The target is a TIGR04255 family protein from Chloroflexota.

Target sequence: MQQAVKHYSRAPITEAILDLKVILPDNFPIEKFLEIHARIRDRFPTSEPIHVGSFAIQAGPEIQVDASRQHSGFLFRSKDGLRIFQATLQGFTFNRLAPYNSWEEFSDDARNLWEIYKDICKPTFVTRAAVRYINRIDIPVEGPIKLQDYLKTAPEIASGLSQKNLSSFFMQLQIPQEDLNCMLVINETLALPPSPGFISIIFDIDLFRQQAWQSDDEDIWRFLTQLRERKNQVFRESITEKTEELIK

Starting binder sequence: SKELEREAEELMREMEEAHRKGAGPGSDELLMAFVERFVSLVRRVYGIEEFIIEVIMFVAVKPGENDFQFFLSILLFILSQLLEVIRRMN

Predicted complex (target, then binder):
Amino acid sequence: MQQAVKHYSRAPITEAILDLKVILPDNFPIEKFLEIHARIRDRFPTSEPIHVGSFAIQAGPEIQVDASRQHSGFLFRSKDGLRIFQATLQGFTFNRLAPYNSWEEFSDDARNLWEIYKDICKPTFVTRAAVRYINRIDIPVEGPIKLQDYLKTAPEIASGLSQKNLSSFFMQLQIPQEDLNCMLVINETLALPPSPGFISIIFDIDLFRQQAWQSDDEDIWRFLTQLRERKNQVFRESITEKTEELIK
Amino acid sequence: SKELEREAEELMREMEEAHRKGAGPGSDELLMAFVERFVSLVRRVYGIEEFIIEVIMFVAVKPGENDFQFFLSILLFILSQLLEVIRRMN
């Protein structure tokens, strides 16, 4: 049966993420990230330091603790709190919280901020490009459900078991995308429902490639667009008609 | 058991209070004391004597937060995960 291309007016995206990992010049002064904030404070007034913490406990005859903390960059947040720009020694991350409007709006925002990051930080290379879309599907239920009624790829409990009601699950699928030379990582799990009588499923689509690009290579942005198109295909093929009715 | 759950909850309350107070003389010793109590809980929950836990976290920090509060927040996170395990056992 031929089916017209569906447009989901209530797409369940709770967060969209665009990520570019970089190599910065040697001895990059972390204070330069404040120059980024100076350019964008009218749109992103909030600035918070980001630290990477390492904490290790070795429990043996004696207990050993190794703890370290390093300033890695800054998180800048928009006035409405729905857009987040992270400028770090590891790279550039742009987050959009719900509501997500369009790829064009999202990618234009990200690219404008990336140009500022690039101008100030002058990364030597981009080493990873990624998009990640976190979806939350709220399912009204009156009793046990089959997850397969809502997602085409879902855990199934052996039919011979008498006690099969799941209280929780986590499933991660790592699926090489040979045609795009990238990795697809799908995470599925239960989340807290919005109210009694619901089950909430997180459906998390992460697409990335690790490769060296010159930081000004237009191929990075063509590739990110291809990842977004693949994300749409993955989402469309992963949901059932029952789920389509919930989000249409 | 319920005894383990109560012990984990009390440890969490004490760590939250210490986080609120912040660093002072003896903060390193206090952090180690909390780690030792956490290790004792892990040993009893899983019935093991030796183990390694490694955590790497990227955290947006609040103004004025010191190293003690930072690492205590990581330990609080780990303890919260253990408490969920204990609650499922009960």

All structures described here, and every gain, loss or lack of change, are computed estimates rather than measurements.

## Candidate 1: F38→M

Binder F38, in helix 2, rests against target I57. Its replacement by methionine is predicted to be tolerated without benefit, so the starting design remains the incumbent, the best design so far. M38 only grazes I57, while binder V35 and L75 gain contact with target F55 and binder A60 loses contact with target E48. These shifts may offset one another.

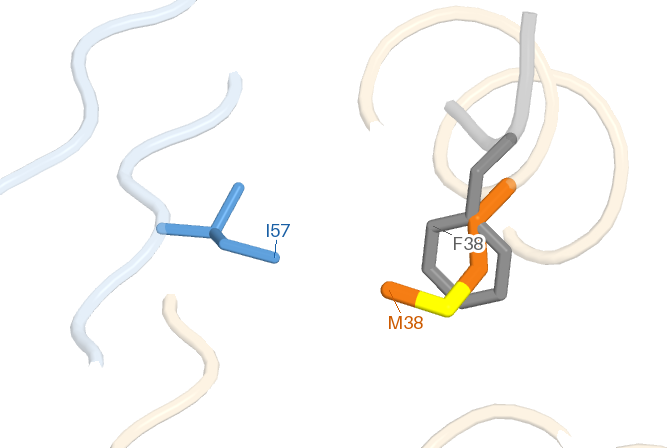
F38→M beside target I57, with the old side chain in gray, the new one in orange and the target in blue. Dashes in these pictures mark polar contacts in a single prediction; the description keeps to bonds found in a majority of the models.

## Candidate 2: K62→L

Leucine replaces binder K62, a loop residue with no persistent target contact in the incumbent. Predicted affinity is essentially unchanged, and lysine is kept. L62 does not engage the target either, which probably explains why removing the charge matters little.

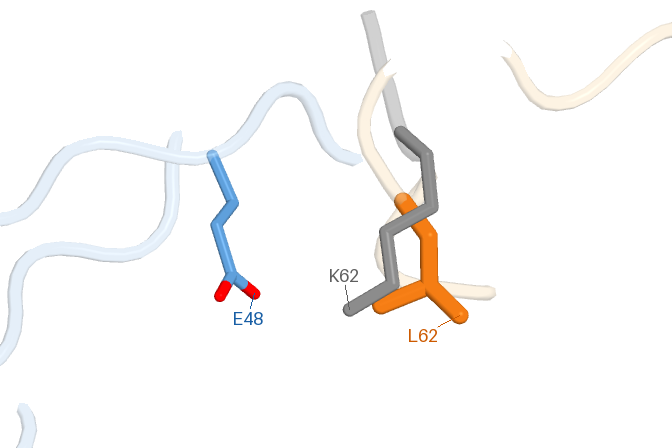
K62→L, shown with target E48.

## Candidate 3: I56→E

Binder I56 lies in the strand that pairs with the target, where it brushes target V52, G53 and S54. With glutamate here, predicted affinity is higher, and this candidate becomes the incumbent. E56 sits more firmly against V52. Glutamate may suit the site because its methylene groups can meet the valine while its carboxylate remains available to water or polar neighbours.

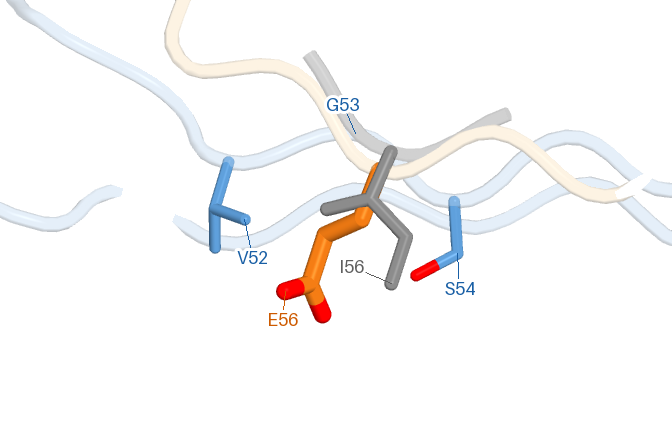
I56→E beside target V52, G53 and S54.

## Candidate 4: I52→T and F58→E

Both substitutions fall in the binder strand, where I52 contacts target Q58, and F58 covers target I50, V52, S72 and Q90. The pair comes out level with the incumbent in the prediction and is not adopted. T52 makes only marginal contact with target I57 and Q58, and E58 retains packing against I50 alone. Large hydrophobic side chains appear dispensable at these positions, although opposing effects could be cancelling.

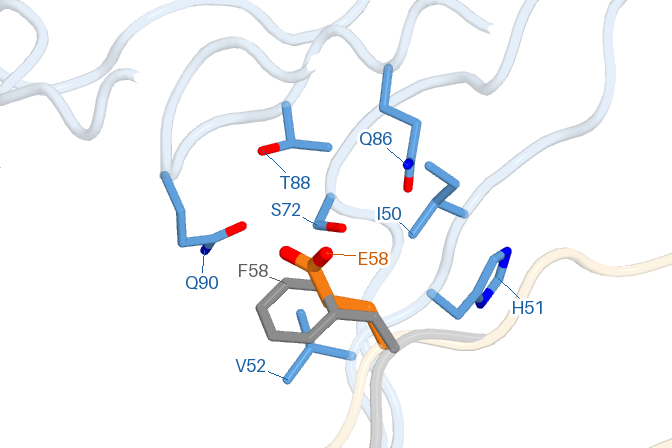
F58→E among target residues including I50, V52, S72 and Q90.

## Candidate 5: V55→Y and I74→F

Binder V55 pairs with target F55 through backbone hydrogen bonding, and binder I74, in helix 3, lies against target G53 and F55. With both made aromatic, the candidate is expected to be a weaker binder and is set aside. Y55 preserves the pairing, and F74 extends its contacts to target S54, so no lost interaction explains the decline. The rings may crowd the space between strand and helix, but their effects cannot be separated.

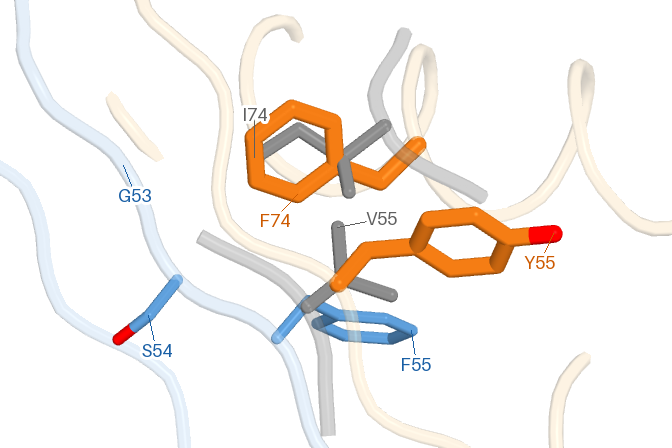
V55→Y and I74→F near target G53, S54 and F55.

## Candidate 6: V55→L

Binder V55, the backbone partner of target F55, now changes alone. Predicted affinity is lower with leucine, and the incumbent stands. The pairing persists and binder E54 even gains contact with target A56, leaving the loss unexplained by contacts. One possibility is that β-branched valine supports this strand better than leucine or tyrosine, both of which also need more room.

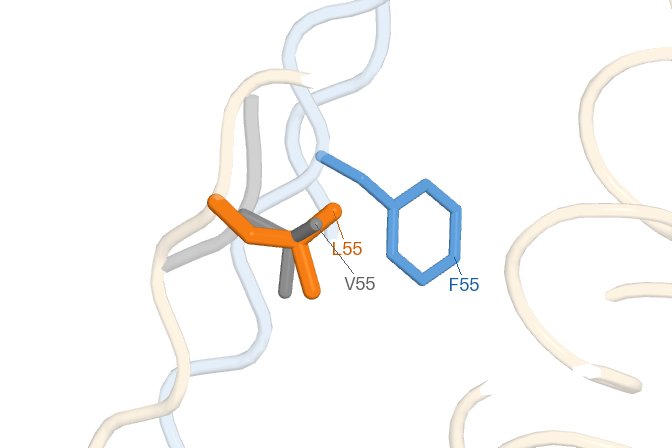
V55→L opposite target F55.

## Candidate 7: I52→T and V59→I

In the binder strand, I52 leans on target Q58, while V59 shares backbone hydrogen bonding with target H51. The double substitution comes out ahead in the prediction, and T52 and I59 join E56 in the new incumbent. T52 merely skims target I57 and Q58, and I59 keeps the pairing with H51, so the contacts offer no clear cause. Isoleucine may add useful bulk while both new residues preserve β-branching, but neither is tested alone.

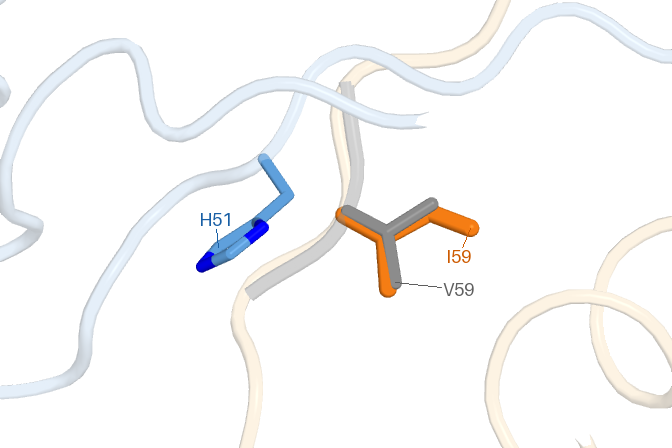
V59→I opposite target H51.

## Candidate 8: V35→I and V61→N

Binder V35, in helix 2, nestles among target F55, I57 and V65. Binder V61, just beyond the strand, bonds to the backbone of target P49 and rests on target H51. Together the substitutions are predicted to be severely damaging, and neither is kept.

I35 retains the same partners, while N61 keeps the backbone bond and now hydrogen-bonds to H51. Binder A60, P63 and E65 also gain contacts with target L75, P49 and R69, respectively. Added contacts therefore do not guarantee improvement. Isoleucine could overfill its site, or asparagine could pay a cost for shedding water, but the cause is unresolved.

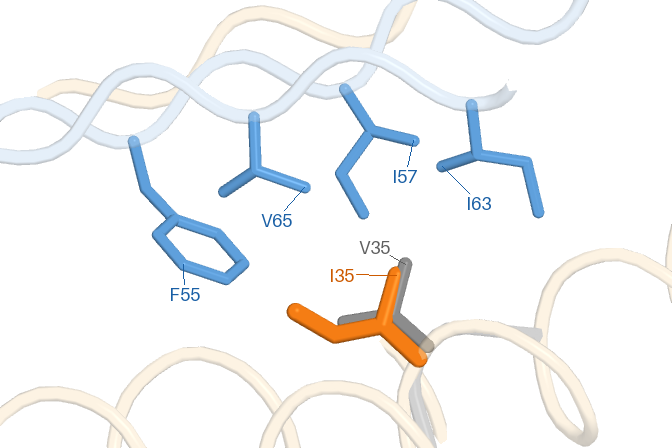
V35→I among target F55, I57, I63 and V65.

## Candidate 9: A60→V and F71→H

Binder A60 ends the strand and touches target E48, while binder F71, in helix 3, spans target F55, A67, S68 and R69. The candidate scores about level with the incumbent, which stays in place. V60 still meets E48. H71 remains against F55 and A67 and hydrogen-bonds to the S68 backbone, and the backbone of binder N66 bonds to R69. Histidine plausibly preserves enough flat ring surface, with polar interactions making up for reduced packing.

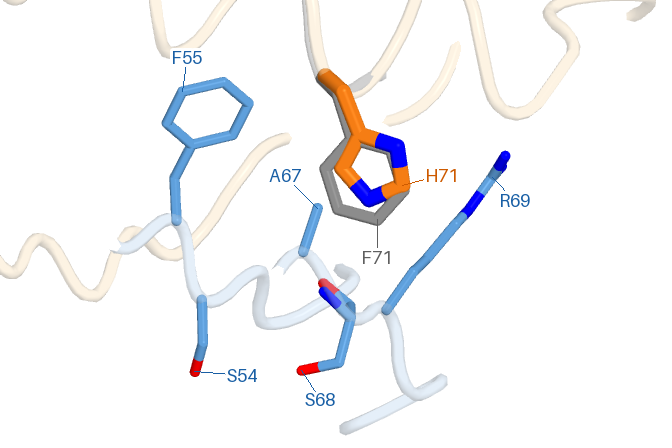
F71→H beside target S54, F55, A67, S68 and R69.

## Candidate 10: R43→A and F71→Q

Binder R43 reaches from helix 2 to hydrogen-bond with the backbone of target G60, and binder F71 lies across target F55 and A67 through R69. Predicted affinity is far lower with both replaced, and the candidate is dropped. It cannot be placed reliably on the target, so its new contacts are unknown. Losing a polar anchor and an aromatic contact together may undermine docking, though the share due to each is unclear.

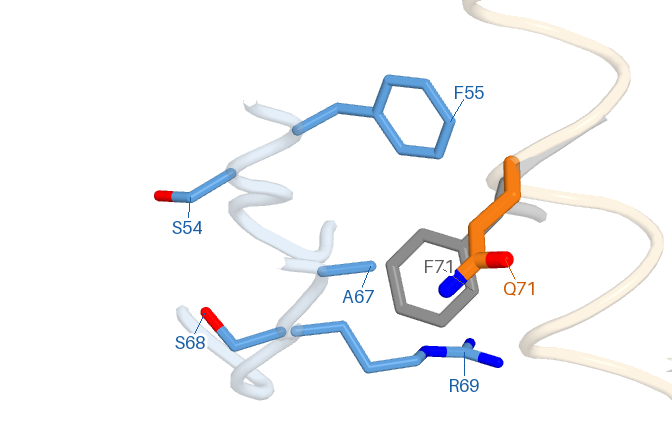
F71→Q, with the variant laid onto the incumbent's pose, near target S54, F55, A67, S68 and R69.

## Candidate 11: V35→F and F70→A

Binder V35 occupies the hydrophobic patch of target F55, I57 and V65, and binder F70, in helix 3, contacts target H51, G53 and R69. This combination scores far below the incumbent and is discarded. The prediction yields no dependable binding arrangement. Phenylalanine may be too large at position 35, alanine may leave a cavity at position 70, or both.

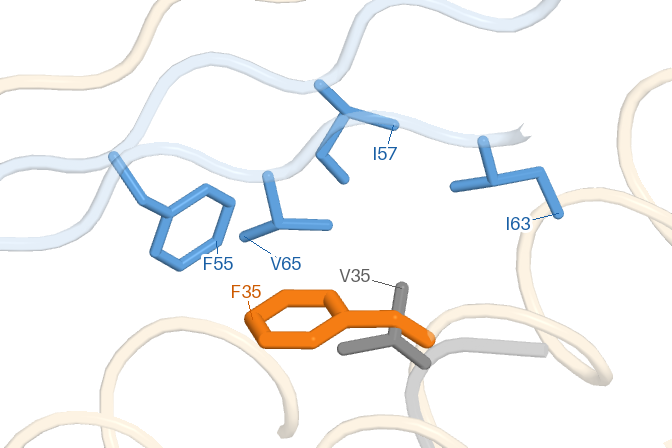
V35→F, shown with target F55, I57, I63 and V65.

## Candidate 12: F51→W

Binder F51 begins the strand and engages target A59 through both backbone pairing and packing. Tryptophan is predicted to be neutral, so phenylalanine stays. W51 keeps these interactions and reaches target I57. Binder I53 and E54 gain packing against target I57 and A56, respectively, but binder V39 loses contact with A59. The larger ring seems to redistribute packing without a net gain.

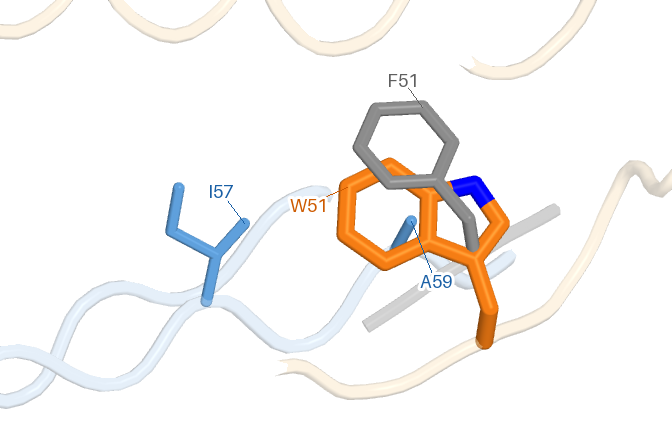
F51→W beside target I57 and A59.

## Candidate 13: F71→S

Serine replaces binder F71, whose ring covers target F55, A67, S68 and R69. The candidate comes out behind in the prediction and is not retained. S71 reaches only F55, and binder V35 loses its own contact with that residue. Together with the histidine and glutamine candidates, this suggests that position 71 benefits from a ring broad enough to bridge the neighbouring target strands.

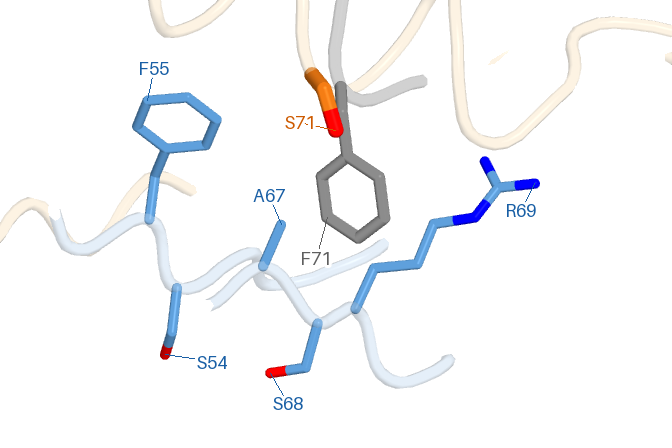
F71→S near target S54, F55, A67, S68 and R69.

## Candidate 14: A60→V

Binder A60, which touches target E48 from the end of the strand, is substituted on its own. Predicted affinity is about the same, and the incumbent is unchanged. V60 contacts E48 just as alanine does, so the extra methyl groups apparently fit without finding a new partner.

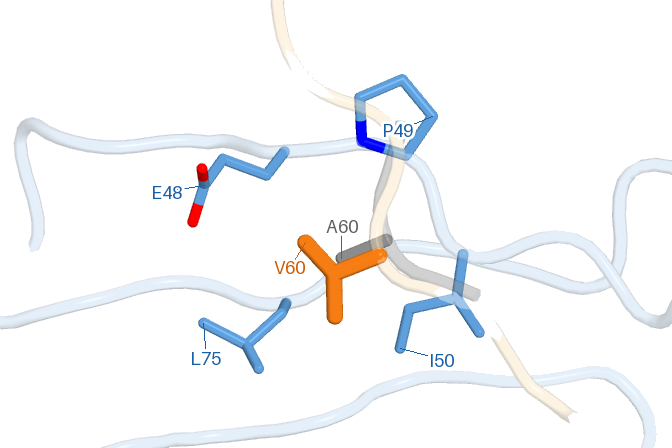
A60→V near target E48, P49, I50 and L75.

## Candidate 15: F58→P and A60→V

In the binder strand, F58 lies against target I50, V52 and Q90, and A60 against target E48. The pair is predicted to be advantageous, and both substitutions are carried forward. P58 only lightly contacts target I50, H51 and V52, while V60 stays on E48.

Because A60→V alone is neutral on the same incumbent, the gain probably comes from proline, by itself or in concert with valine. Reduced packing does not explain it. Proline often disrupts strands, but here the flanking binder residues M57 and I59 supply the backbone pairing, so it may stiffen the segment without costing a hydrogen bond to the target.

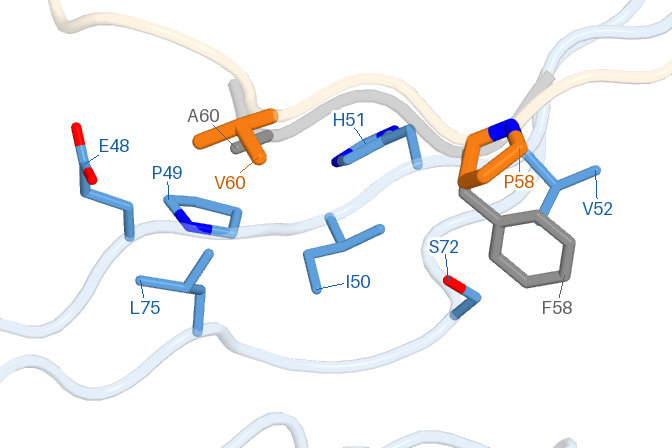
F58→P and A60→V alongside target residues including E48, I50, H51 and V52.

## Final design and target preferences

Candidate 15 is the best overall. It carries I52→T, I56→E, F58→P, V59→I and A60→V, scores far above the starting design and has a confidently predicted interface.

Final binder sequence: SKELEREAEELMREMEEAHRKGAGPGSDELLMAFVERFVSLVRRVYGIEEFTIEVEMPIVVKPGENDFQFFLSILLFILSQLLEVIRRMN

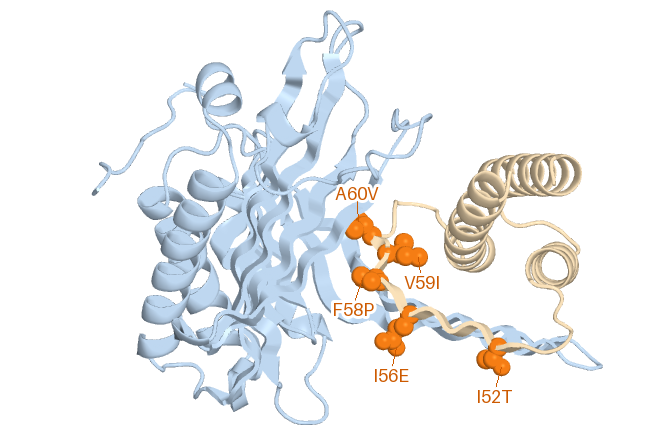
The final complex, with the target in pale blue, the binder in pale orange and side chains that differ from the start as orange spheres.

The predictions favor a binder that extends the target's β-sheet. Binder F51, I53, V55, M57, I59 and V61 pair through their backbones with target A59, I57, F55, G53, H51 and P49, respectively. In helix 2, binder M32, V35, F38 and V39 cover the hydrophobic surface of target F55, I57, A59, I63 and V65. In helix 3, binder F70, F71 and I74 cover the region around target H51, G53, F55 and R69. Polar contacts complete the final model: binder R43 and E56 hydrogen-bond to target G60 and S54, and binder K62 and D67 form salt bridges with target E48 and R69, although K62 is replaceable in the starting design.

Along the binder strand, the predictions favor valine at 55, glutamate at 56 and proline at 58 alongside valine at 60, with T52 and I59 supported as a pair. Position 51 accepts phenylalanine or tryptophan, and neither 52 nor 58 appears to need a large hydrophobic side chain. In helix 3, position 71 is best kept aromatic.

The predictions argue directly against leucine at binder position 55 and serine at 71. They also disfavor V55→Y with I74→F, and strongly disfavor V35→I with V61→N, R43→A with F71→Q, and V35→F with F70→A. Since those effects are not separated, the cautious choice is to keep compact valines at 35 and 61, arginine at 43, phenylalanine at 70 and isoleucine at 74.